User: The target is a DUF309 domain-containing protein from Herpetosiphon: MNEQEHWQGFITAFNEERFVDGVLQLEELWFPSRNDLYRGLIRLSVALNQLRLGIVDSPRQLLASAYDMLAPFETNQHNLDIRRIREYIQDCASLIPADLRTGQGRIDWDLVPRIQL

The starting binder is a nanobody, numbered sequentially along its chain: QVQLQESGGGLVQPGGSLRLSCAASGFTIGSYHMSWVRQAPGEGREWVSYILRTRGTTGYADSVKGRFTIARDNVKNTLYLLMDSLKSDDTAVYYCARVEPSDLSPDDGEEADVWGQGTQVTVSS

Model: All structures and binding effects here are computed, not measured.

User: With tyrosine in place of Thr57, alanine in place of Pro106 and serine in place of Glu110, does the nanobody bind more or less avidly?

Model: Far less avidly, the predictions suggest. Originally, Thr57 in CDR2 hydrogen-bonds to target Glu28, while in CDR3, Pro106 rests against target Ser58 and Leu62, and Glu110 against target Trp30. The variant has no reliable pose, so the start remains the running best.

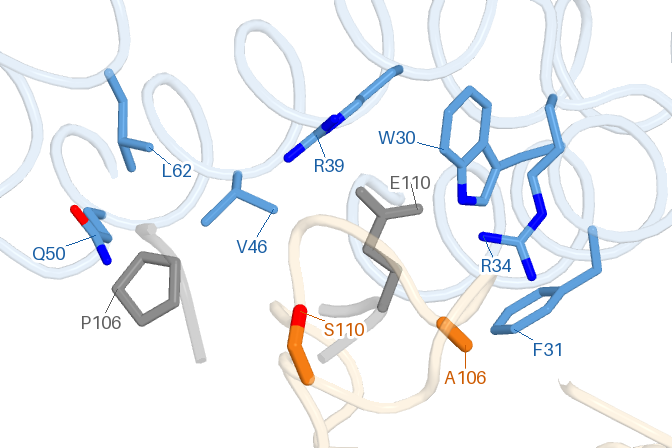
Serine in place of Glu110 and alanine in place of Pro106, overlaid on the earlier pose near target Trp30 and Leu62, with old side chains gray, new ones orange and target residues blue. The close-ups each come from a single predicted structure, whose polar contacts are dashed; the text goes by what most predictions agree on, which may be fewer bonds.

User: Would skipping glutamate in place of Arg55 and tryptophan in place of both Pro106 and Glu110 mean missing a better binder?

Model: No, predicted binding declines sharply. Binder Arg55 only grazes target Met1 and Glu28 beforehand. Charge repulsion or two bulky rings could be responsible, but no dependable pose shows which.

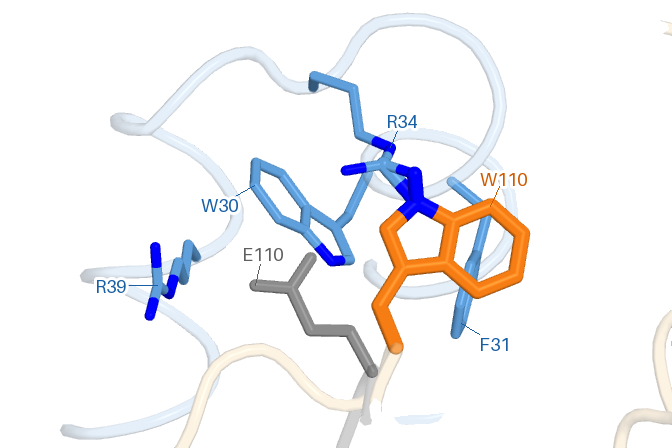
Tryptophan in place of Glu110, near target Trp30 and Arg34.

User: Are serine in place of both Pro106 and Asp107, and aspartate in place of Glu110, likely to make the binder stickier?

Model: Yes, much stickier by prediction, making this the running best. Neither serine holds a steady contact, but the shorter Asp110 trades packing against target Trp30 for a salt bridge with Arg34. The pose shifts, bringing binder Trp47, Tyr50 and Thr54 against target Arg34, Pro32 and Leu24, respectively. No single change can take the credit.

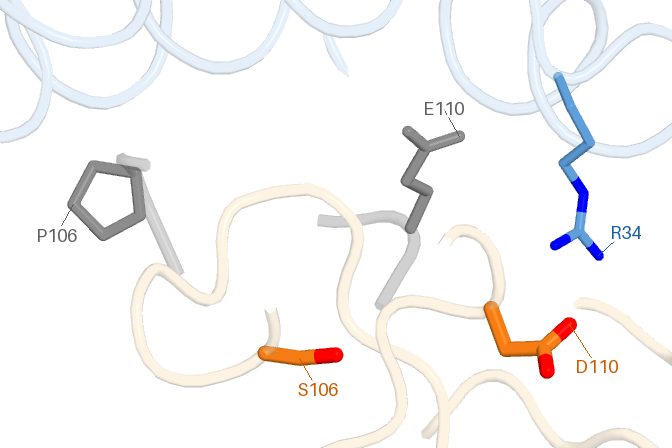
Aspartate in place of Glu110 and serine in place of Pro106, with target Arg34 and the old binder overlaid on the new pose.

User: After isoleucine in place of Tyr50, aspartate in place of Val99 and glutamine in place of Leu104, is binding more or less avid?

Model: Far less avid, as modelled, with no trustworthy pose. Binder Tyr50 and Val99 normally cover target Trp30, Phe31 and Pro32, while binder Leu104 meets target Arg43, Gln61 and Leu62. Losing a ring and adding polarity probably undermines this largely hydrophobic packing.

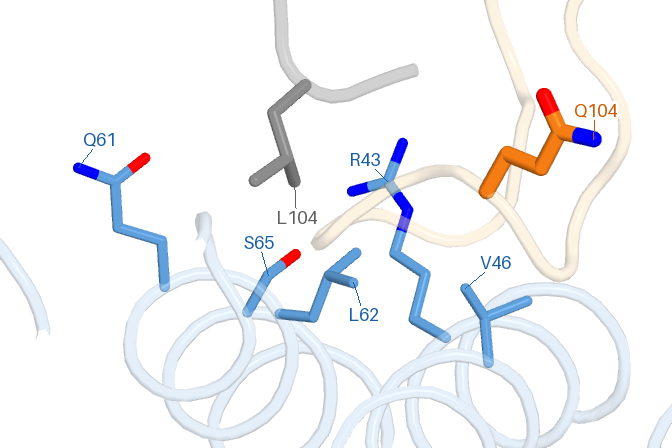
Glutamine in place of Leu104, overlaid on the earlier pose near target Arg43, Gln61 and Leu62.

User: Would I miss a better binder by dropping alanine in place of Ser102 with proline in place of Asp108?

Model: No, computed binding falls steeply, and the pose is uncertain. In the running best, Ser102 touches target Val46, and Asp108 has no steady partner. Proline might distort CDR3, but the contacts don't settle it.

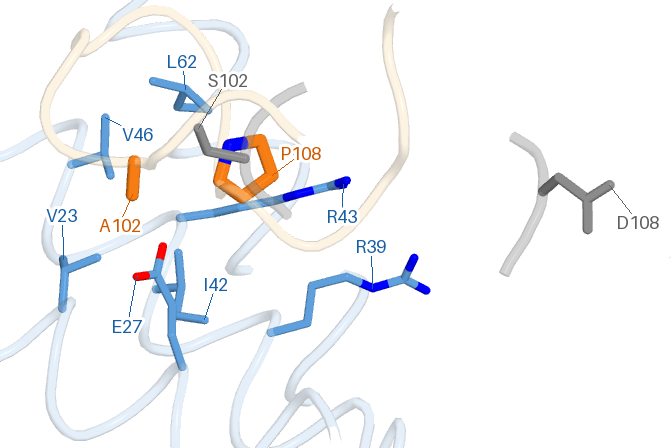
Alanine in place of Ser102 and proline in place of Asp108, overlaid on the earlier pose near target Arg39 and Val46.

User: Should arginine in place of His33, leucine in place of Val99 and aspartate in place of Ser102 make the binder stickier?

Model: No, it is predicted to be far less sticky. His33 in CDR1 ordinarily hydrogen-bonds to target Glu27 and, like binder Val99, leans on target Phe31. Larger replacements may crowd that patch, though no credible pose emerges.

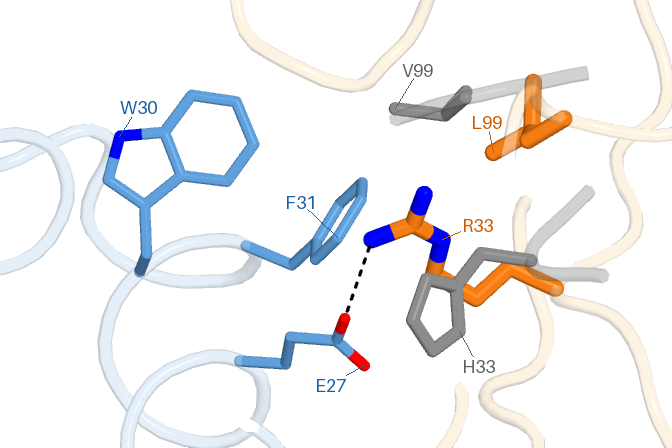
Arginine in place of His33 and leucine in place of Val99, near target Glu27, Trp30 and Phe31.

User: With phenylalanine in place of His33, valine in place of Thr54 and isoleucine in place of Val99, is the binder more or less avid?

Model: Much less avid, by prediction. Phe33 contacts target Trp30 and Phe31 but cannot hydrogen-bond to Glu27. Binder Val54 only brushes target Leu24, and binder Ile99 and Pro101 lose target Phe31. Extra hydrophobicity apparently doesn't compensate for poorer fit.

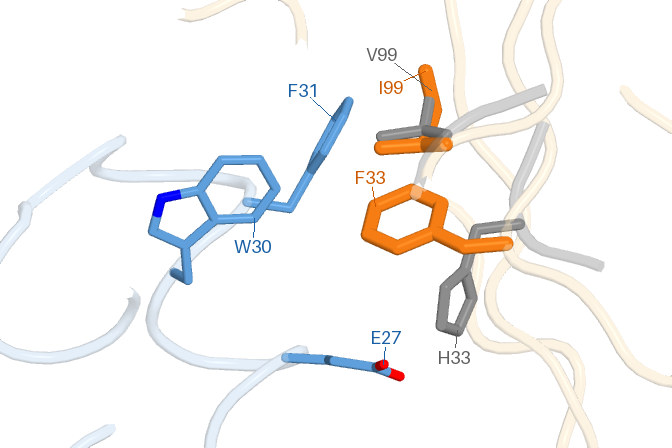
Phenylalanine in place of His33 and isoleucine in place of Val99, near target Glu27, Trp30 and Phe31.

User: If I drop asparagine in place of Thr57 with leucine in place of Pro101, do I miss a better binder?

Model: No, predicted binding declines. Asn57 keeps the hydrogen bond to target Glu28 but loses the packing, and Leu101 exchanges target Phe31 for Arg39. Binder Leu52, Thr54 and Val99 also lose contacts, apparently outweighing a new salt bridge from binder Glu111 to target Arg34.

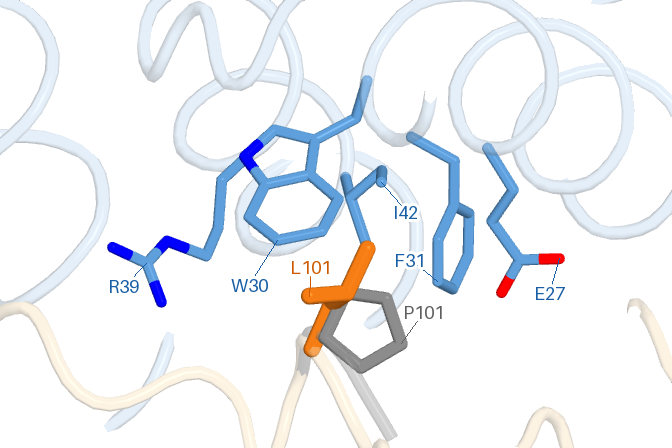
Leucine in place of Pro101, near target Trp30, Phe31 and Arg39.

User: Are serine in place of His33 and glycine in place of Asp110 likely to make the binder stickier?

Model: Yes, stickier as modelled, and this becomes the running best. Ser33 still touches target Phe31 but releases Glu27. Gly110 exchanges the salt bridge to target Arg34 for a backbone hydrogen bond to Arg39, which leaves binder Glu111 and also bonds to binder Pro101's backbone. Binder Arg55 now pairs with target Glu28. The smaller residues may together let the loops settle better.

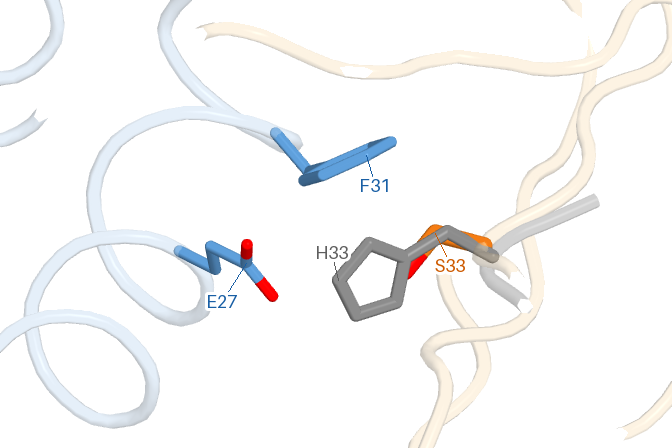
Serine in place of His33, near target Glu27 and Phe31.

User: After aspartate in place of Ser102, glycine in place of Leu104 and aspartate in place of Glu111, does the nanobody bind more or less avidly?

Model: Less avidly, the predictions say. Asp102 still meets target Val46, and Asp111 bridges to target Arg39 as well as Arg34. However, Gly104 scarcely reaches target Arg43, Gln61 and Leu62, so lost packing is a plausible cause.

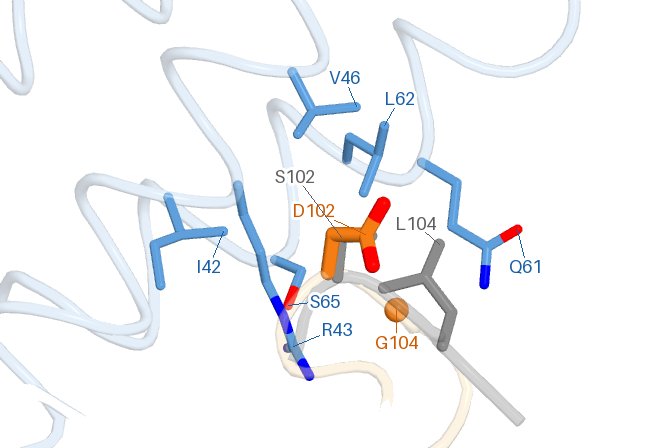
Aspartate in place of Ser102 and glycine in place of Leu104, near target Val46 and Leu62.

User: Would omitting phenylalanine in place of Leu52 with tyrosine in place of Ser102 cost me a better binder?

Model: No, expected binding is far weaker, without a convincing pose. Leu52 normally fits against target Glu28 and Phe31, and Ser102 against target Val46. Either site may accommodate a ring poorly.

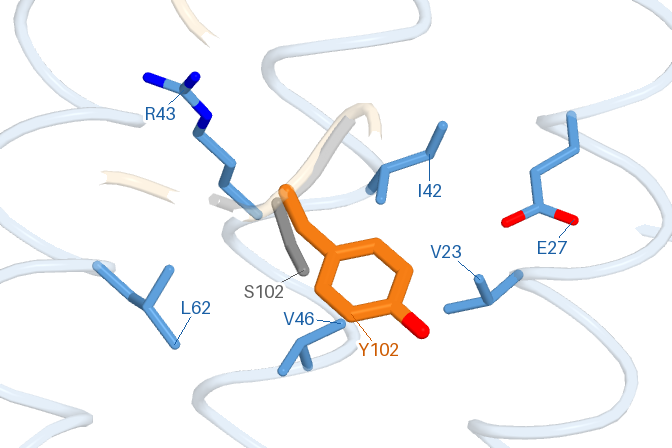
Tyrosine in place of Ser102, near target Ile42, Arg43 and Val46.

User: Is the binder likely stickier with tryptophan in place of Ser102 and serine in place of Leu104?

Model: No, far less sticky in the predictions. Trp102 reaches beyond target Val46 to Val23, Ile42 and Arg43, while Ser104 replaces leucine's packing with a hydrogen bond to target Gln61. The added contacts may not repay the loss of leucine.

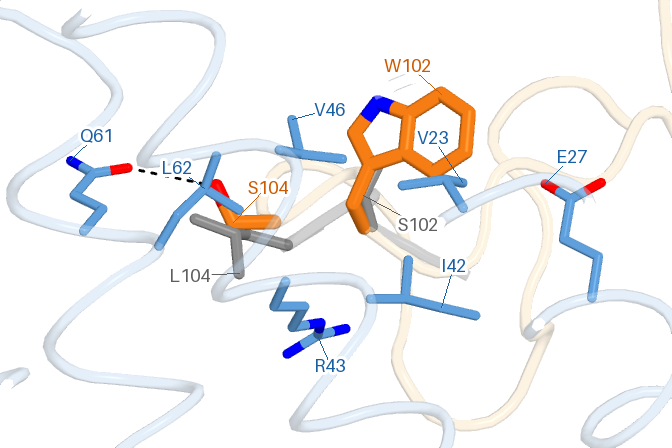
Tryptophan in place of Ser102 and serine in place of Leu104, near target Val46 and Gln61.

User: With serine in place of Thr54 and lysine in place of both Asp103 and Gly110, is the binder more or less avid?

Model: Apparently neither; predicted binding looks unchanged, so the running best stays. Ser54 keeps target Leu24 and adds a hydrogen bond to Glu28. The lysines lose backbone hydrogen bonds to target Arg43 and Arg39, perhaps offset by new bonds from binder Ser33 and Ser102 to target Glu27 and Arg43.

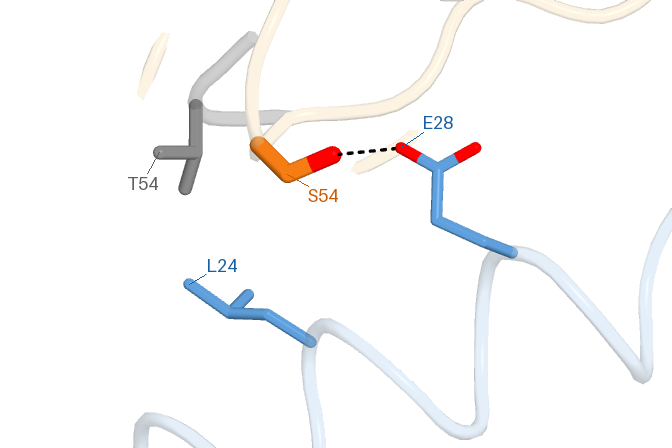
Serine in place of Thr54, near target Leu24 and Glu28.

User: Would I miss a better binder by dropping glycine in place of Ser33, leucine in place of Pro101 and aspartate in place of Ser102?

Model: No, computed binding drops heavily, leaving the pose unresolved. Ser33 and Pro101 normally share target Phe31, and the proline also nestles against target Trp30 and Ile42. Its rigid ring may position the backbone for bonding to target Arg39 and Arg43.

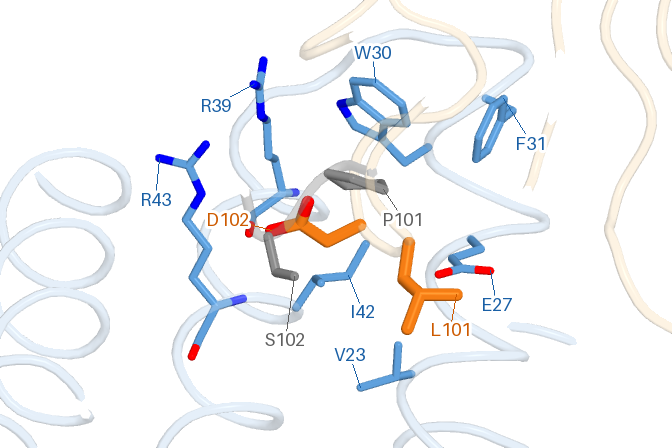
Leucine in place of Pro101 and aspartate in place of Ser102, overlaid on the earlier pose near target Trp30 and Arg43.

User: Should tyrosine in place of Gly59 and leucine in place of Val99 make the binder stickier?

Model: No, much less sticky, as computed. Tyr59 reaches target Pro32, where glycine has no steady contact, but binder Tyr50 loses that packing. Leu99 loses target Trp30, and binder Thr57 loses its hydrogen bond to target Glu28, suggesting that added bulk disturbs the fit.

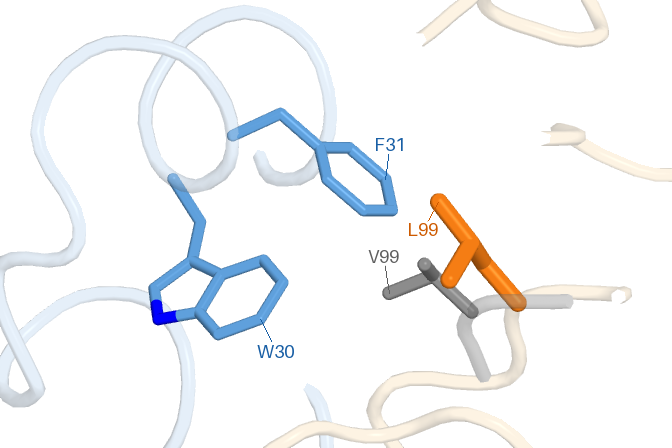
Leucine in place of Val99, near target Trp30 and Phe31.

User: After isoleucine in place of Tyr50 and threonine in place of Arg53, does the nanobody bind more or less avidly?

Model: Far less avidly, by prediction, with no reliable pose. The changes remove a ring lying against target Phe31 and Pro32, and an arginine that touches target Leu24 and pairs with Glu27. Either loss could matter.

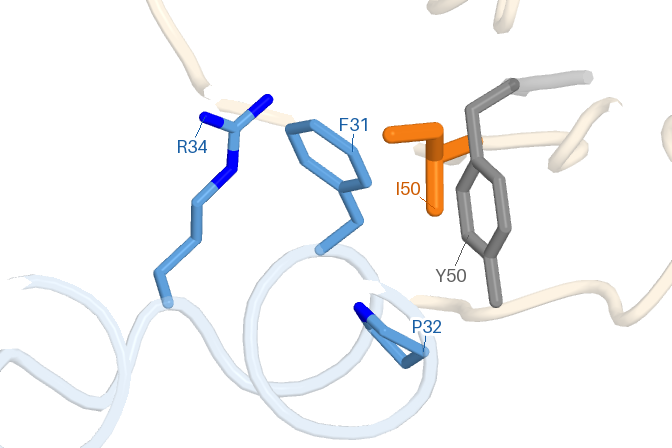
Isoleucine in place of Tyr50, near target Phe31 and Pro32.

User: Which variant ranks highest overall?

Model: The one with serine in place of His33, Pro106 and Asp107, and glycine in place of Glu110, predicted to bind far better than the start: QVQLQESGGGLVQPGGSLRLSCAASGFTIGSYSMSWVRQAPGEGREWVSYILRTRGTTGYADSVKGRFTIARDNVKNTLYLLMDSLKSDDTAVYYCARVEPSDLSSSDGGEADVWGQGTQVTVSS

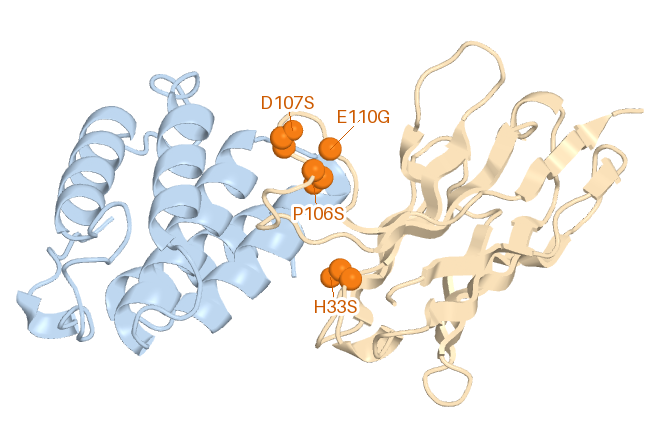
The final complex, target pale blue and binder pale orange, with side chains that differ from the start as orange spheres.

User: What does this target want from a binder?

Model: The predictions favor closely fitted packing around target Trp30, Phe31 and Pro32, supplied by the binder's aromatic Trp47 and Tyr50 and aliphatic Leu52, Val99 and Pro101. Binder Leu104 adds a hydrophobic contact at target Leu62.

They also favor complementary polarity: binder Arg53, Arg55 and Thr57 facing target Glu27 and Glu28, an acidic side chain near target Arg34, and CDR3 backbone hydrogen bonds to target Arg39 and Arg43. Small residues suit binder positions 33, 102, 106, 107 and 110.

They disfavor variants that replace binder Tyr50, Val99 or Pro101, make position 104 small or polar, or put a ring or an acid at 102. Because every variant combines changes, these preferences for individual positions remain inferences.